Reading a minibinder interface on a Treponema CRM domain

The surface this binder covers is a helical face and its neighboring loop, where leucines and a tyrosine lie among charged and polar side chains. It belongs to a CRM domain-containing protein from Treponema.

Target sequence: MIELTSKQRKILERHAQPLNPLAQIGKERFNEEQAAQISRLLDEHELVKVRYNIVRNMAEGENATDLKRELDKLIEQYTNSTHVRTIGNVAVFYRAAKEPENRKFEKELSKA

Starting binder, 84 residues: SLLEEAKALTEKLEAGEDVEEISKKLVEVIEEGQRKAEKGELTEEETQALMKGALILARKNPENRVFAVYQFIDFGEYLAKLQQ

Co-folded model of the target and the binder:
């Protein structure tokens, strides 16, 4: 995974704003199948929203915030992607396409 | 006690002391806590200490992150029942 500057994060956040979540983290334990699903979505879209359904039933506060932070890291770890931002219960992840000709954001990110 | 051990191990892990060794011990303590919870024997104070332990374990030891995240959730649900 790569590290993003604040400017690069803002660029990706802007592109992510109109997207719908394509994956979720629910009550079933995170596993290799879910990681593969998110990874395939990243291959296709480079920028993917993941909804944290598992947090929905937790009261707002420190525990919910802490859990979301660890879920962000968990997804980065198992998909080799970069966490961009989490707002509410929706997290955004980025991974550049494997083939350079398929990369949608690389030029804009490099100029930031 | 379970409470004292959970607190001590969590504090050491948060400080970055012997991360691999302390993580192994903390996993064992969390597993003991889960067994007590299954019997309804875990106190509110113990549950809160184990939740913090699970959080720090996830943060400091990526190898155990899935285990730790889901233990945090399970203890959180148990805690909610105790407080009702």
């Amino acid at each position: 995974m790569i590290e993003l500057t604040s400017k690069q994060r803002k660029i990706l956040e802007r592109h992510a704003q109109p997207l719908n979540p394509l994956a979720q983290i629910g009550k079933e334990r995170f596993n290799e199948e879910q990681a593969a699903q998110i990874s395939r979505l990243l291959d296709e879209h480079e920028l993917v929203k993941v909804r944290y359904n598992i947090v929905r039933n937790m009261a707002e506060g420190e525990n919910a915030t802490d859990l979301k932070r660890e879920l962000d890291k968990l997804i980065e770890q198992y998909t080799n992607s970069t966490h961009v931002r989490t707002i509410g219960n929706v997290a955004v992840f980025y991974r550049a396409a494997k083939e350079p000709e398929n990369r949608k954001f690389e030029k804009e990110l490099s100029k930031a | 006690s379970l409470l004292e051990e959970a607190k001590a191990l969590t504090e050491k892990l948060e400080a970055g002391e012997d991360v691999e060794e302390i993580s192994k011990k903390l996993v064992e303590v969390i597993e003991e806590g889960q067994r007590k919870a299954e019997k309804g024997e875990l106190t509110e104070e113990e549950t809160q200490a184990l939740m913090k332990g699970a959080l720090i374990l996830a943060r400091k030891n990526p190898e155990n992150r899935v285990f730790a995240v889901y233990q945090f959730i399970d203890f959180g649900e148990y805690l909610a029942k105790l407080q009702q």

Every structure and binding outcome here comes from computation, not experiment.

At the start, binder helix 3 places L55 against target D66, and A58 and R59 against target E70. Helix 4 runs past target L67 and L74 and reaches the loop around target R29. All changes are in the binder, and each variant is compared with the parent, the best design so far.

Variant 1. What happens with L55Q and F72Y? Prediction: the pair strongly destabilizes the complex. In the parent, L55 touches target D66, and F72 lies against target N63 and L67. Both replacements add polar groups, which may be costly to bury, but the variant has no reliable modelled pose in which to check this.

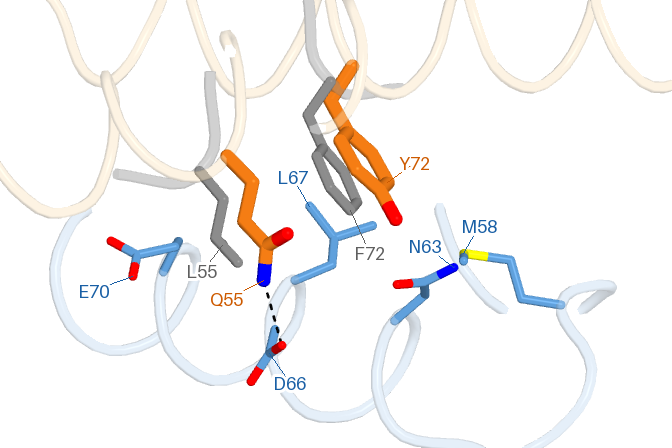
Binder changes F72Y and L55Q, with old side chains gray, new ones orange, and target M58, N63, D66, L67 and E70 blue. Only one of the repeated predictions is pictured each time, with dashes for its possible hydrogen bonds; only those that persist from model to model count as bonds in the text.

Variant 2. How does the binder fare with V66K and Y70N? Prediction: the combination is computed to be favorable and becomes the parent. K66 keeps valine's contact with target Y78 but leaves R29 and L74. N70 retains tyrosine's hydrogen bond to the target F30 backbone, dropping the one to E28. Binder E77 gains a salt bridge to target R29, while binder R59 loses its bridge to E70. A compact polar residue may suit the loop, though neither change is tested alone.

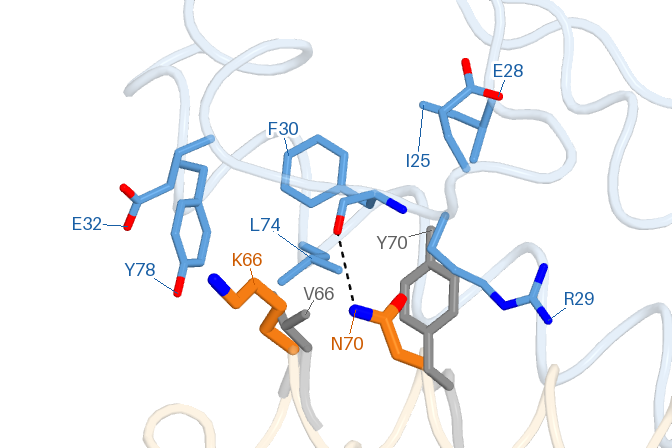
Y70N and V66K near target E28, R29, F30, E32, L74 and Y78.

Variant 3. What follows from A58G and R65Q? Prediction: a large loss of stability. G58 hardly reaches target E70, which alanine touched. Q65 swaps arginine's salt bridge to E70 for a hydrogen bond and loses target K73 and Q77. Weaker charge pairing and glycine's poor helix-forming tendency could both contribute.

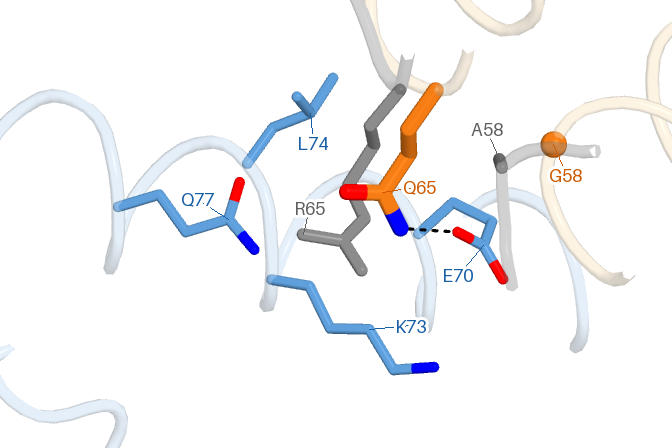
R65Q and A58G beside target E70, K73, L74 and Q77.

Variant 4. What about F72S with E77A? Prediction: these changes are highly unfavorable. F72 covered target M58, N63 and L67, and binder E77 paired with target R29. The binder now sits differently, with S72 hydrogen-bonded to target Y78 and the A77 backbone to target Q77. Losing a broad ring and a charge may leave too little to hold the earlier arrangement.

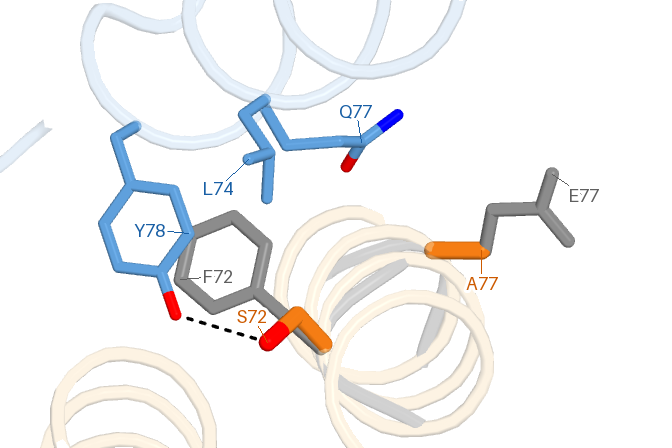
F72S and E77A near target L74, Q77 and Y78, with the old binder laid onto the new pose.

Variant 5. Where do I56V and V69L lead? Prediction: they stabilize the complex, and this variant becomes the parent. Position 56 has no lasting target contact with either residue. L69 meets target E70, L71 and L74 as valine did, but its longer side chain may fill the space better. Binder L55 gains target N63 and L67, and R59 touches E70, while binder I73 loses its contacts.

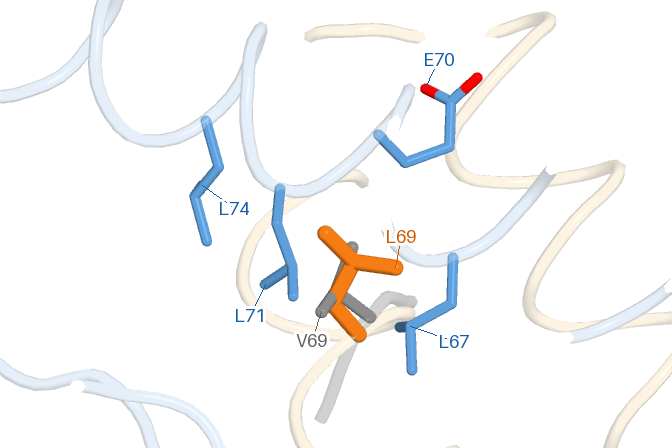
V69L among target L67, E70, L71 and L74.

Variant 6. What is the effect of L55V and L69F? Prediction: the complex is sharply destabilized. The shorter V55 keeps target D66 but loses N63 and L67. F69 leaves target E70 and reaches F30 and L67, while still touching L71 and L74. Poor coverage at 55 or excess bulk at 69 could be responsible.

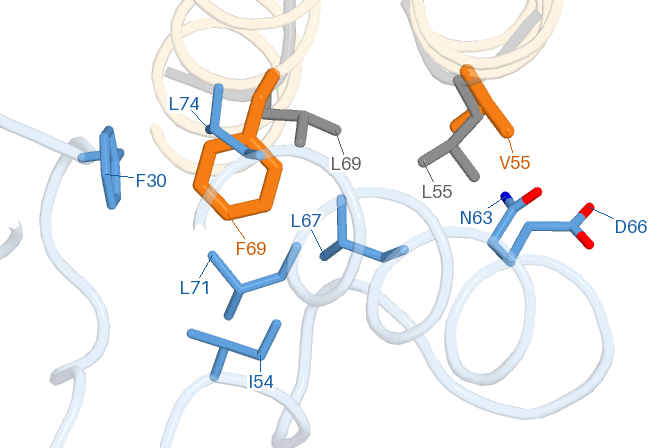
L69F and L55V with target F30, N63, D66, L67, L71 and L74.

Variant 7. How do Q48K and L69I compare with the parent? Prediction: stability is essentially unchanged, so the parent stays. Neither residue at 48 makes steady contact with the target. Isoleucine, as large and nonpolar as leucine, preserves the contacts with target E70, L71 and L74.

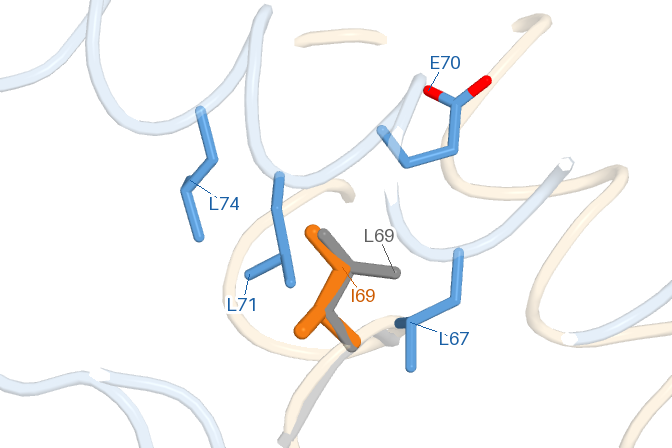
L69I beside target L67, E70, L71 and L74.

Variant 8. What do A58K and E77K do? Prediction: they are computed to be very unfavorable. In the parent, A58 sits against target E70, and binder E77 only grazes target K27 and V55. Lysine might crowd position 58 or repel target K27 from position 77, but no dependable pose emerges to show either.

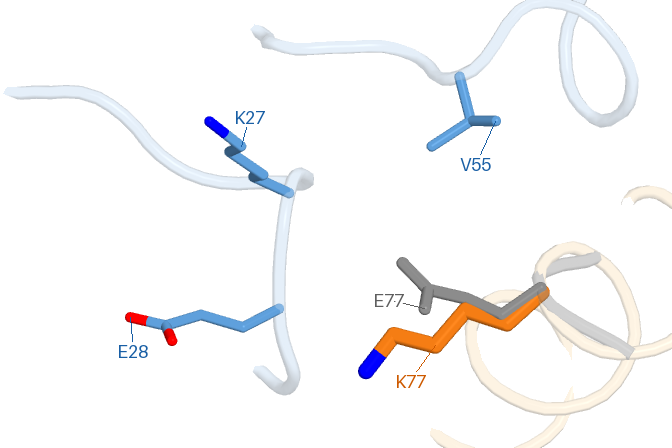
E77K near target K27, E28 and V55, with the variant laid onto the parent's pose.

Variant 9. And D18N together with L69I? Prediction: the pair is about neutral. Binder position 18 lies in a loop and has no stable target contact, charged or uncharged. I69 again meets the same target residues as leucine.

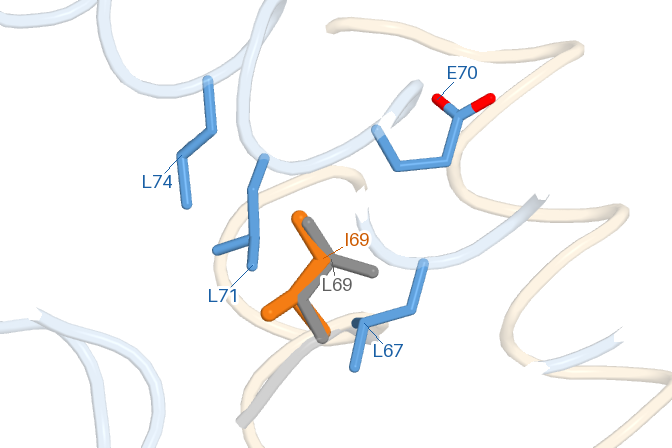
L69I with target L67, E70, L71 and L74 around it.

Variant 10. What comes of A54S and L69I? Prediction: no appreciable shift in stability. Although it neighbors binder L55, position 54 makes no steady target contact as alanine or serine. I69 preserves leucine's contacts, and a new touch between binder D74 and target R29 brings no evident benefit.

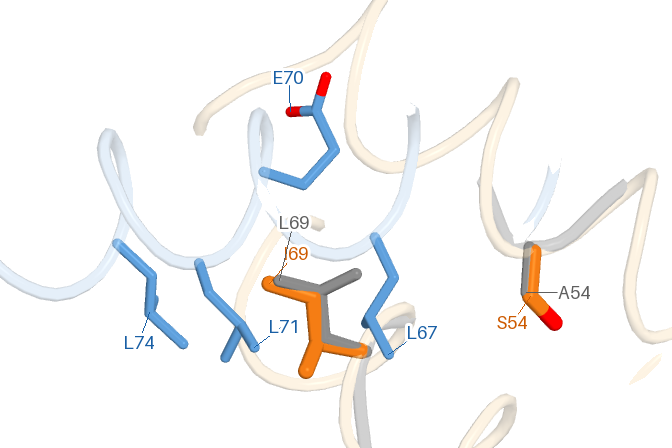
L69I and A54S, shown with target L67, E70, L71 and L74.

Variant 11. How does E38K with L69I turn out? Prediction: it is roughly level with the parent. The charge reversal is in binder helix 2, without lasting target contact, and I69 keeps leucine's partners. The backbone hydrogen bond from binder P62 to target Q77 disappears, so it may be dispensable.

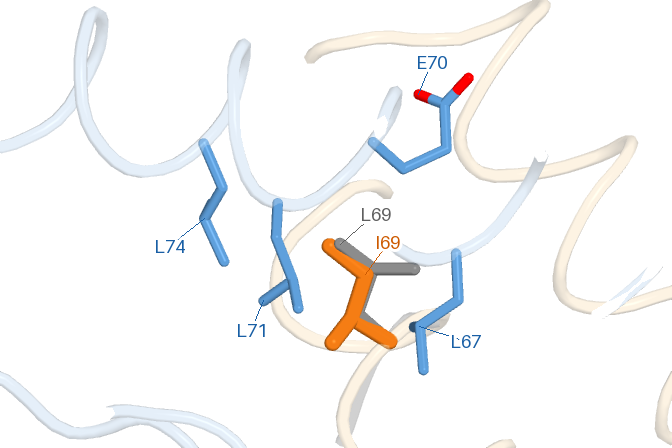
L69I against target L67, E70, L71 and L74.

Variant 12. What should we expect from K52D and K66L? Prediction: computed stability hardly moves. K52 formed salt bridges with target E62 and D66, whereas D52 just brushes N63. L66 gives up lysine's bridge to target E32, keeps Y78, and adds F30 and L74. New nonpolar contact may offset the lost charge pairs, or those pairs may contribute little.

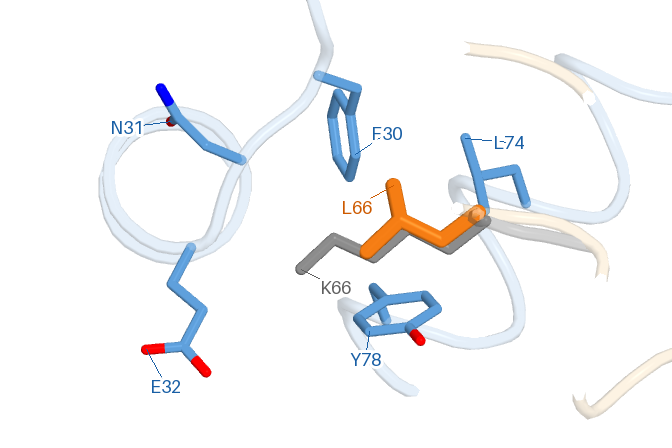
K66L near target F30, N31, E32, L74 and Y78.

Variant 13. What results from R65E and N70G? Prediction: the pair is plainly unfavorable, and the binder adopts another pose. R65 bridged to target E70 and hydrogen-bonded to Q77; E65 bonds to target Y78 instead. G70 loses asparagine's hold on target R29 and F30. Repulsion from target E70 and release of the loop are both plausible causes.

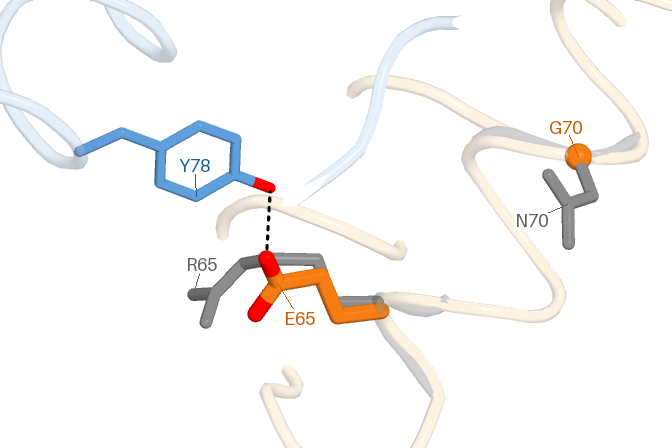
R65E and N70G with target Y78, the old binder laid onto the new pose.

Variant 14. How about L55F with K66L? Prediction: stability drops steeply. F55 keeps target D66 and L67 but loses N63, and binder A58 and F72 each lose a contact too. L66 makes the same exchange as in variant 12. That points toward a poorly fitting ring at 55, although the differing partner changes prevent a clean comparison.

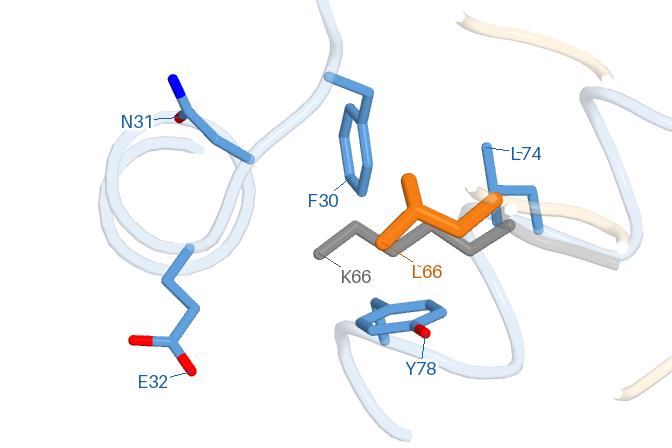
K66L alongside target F30, N31, E32, L74 and Y78.

Variant 15. What happens under L55I and R59N? Prediction: the complex is clearly destabilized. I55 touches target D66 and L67 but misses N63. N59 adds hydrogen bonds to target E70, which arginine merely touched, yet these do not rescue the variant. Altered branching at 55 or the lost positive charge may outweigh them.

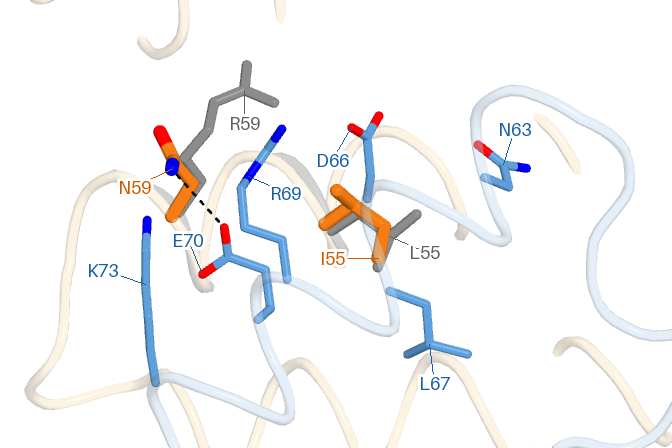
L55I and R59N facing target N63, D66, L67, E70 and K73.

Variant 16. Where do A58Y and N70M leave the design? Prediction: far less stable, with no trustworthy pose. Tyrosine needs much more room than alanine beside target E70. Methionine lacks the amide with which asparagine can bond to the target F30 backbone. Either could matter, but there are no new contacts to judge by.

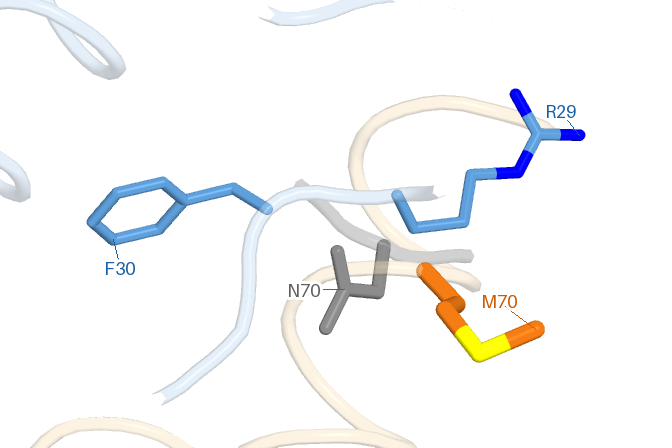
N70M beside target R29 and F30.

Variant 17. What is the outcome of R59Q and R65N? Prediction: the two are strongly unfavorable together. Q59 still touches target E70. N65 retains target L74 and the hydrogen bond to Q77, but loses K73 and the salt bridge to E70. Binder A58 and P62 also lose contacts. Removing two positive charges near target E70 is a likely cost.

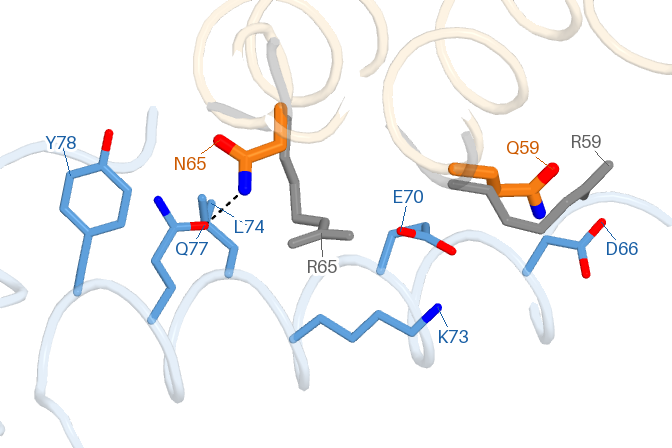
R65N and R59Q near target D66, E70, K73, L74 and Q77.

Variant 18. What do L55E and K66S bring? Prediction: severe destabilization, and the binder cannot be placed reliably. Glutamate would put a negative charge where leucine met target N63, D66 and L67. Serine cannot reproduce lysine's salt bridge to target E32 and may fall short of Y78. These explanations rest on the parent's structure alone.

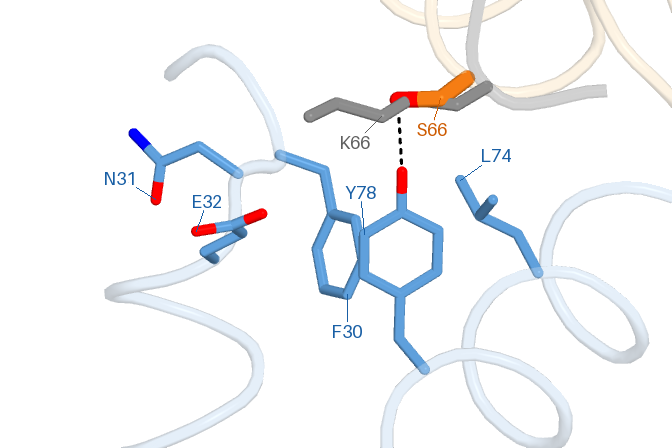
K66S with target F30, N31, E32, L74 and Y78.

The best design overall is variant 5, carrying I56V, V66K, V69L and Y70N. It has a confidently modelled interface and is predicted to form a far more stable complex than the starting binder.

Final binder: SLLEEAKALTEKLEAGEDVEEISKKLVEVIEEGQRKAEKGELTEEETQALMKGALVLARKNPENRKFALNQFIDFGEYLAKLQQ

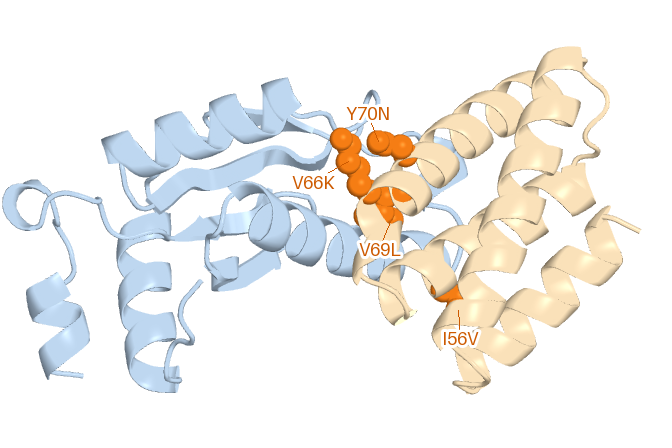
The whole final complex, target pale blue and binder pale orange, with side chains that differ from the start as orange spheres.

What does this target want? Because the changes come in pairs, preferences at single positions remain inferences. The predictions favor a nonpolar center: binder L55 over target N63, D66 and L67, leucine or isoleucine at 69 against target L71 and L74, and binder F72 over target M58 and L67. Around target E70, they favor a small alanine at binder position 58 and arginines at 59 and 65, the latter forming a salt bridge. Toward the loop, binder N70 supplies a hydrogen bond to the target F30 backbone. Binder position 66 appears more flexible, accepting lysine or, alongside K52D, leucine.

The predictions argue against replacing L55 or R65, putting glycine or a large residue at 58, placing an aromatic ring at 69, making 72 more polar, or removing the amide at 70. Changes at binder positions 18, 38, 48 and 54, which lack steady target contact, offer no computed gain.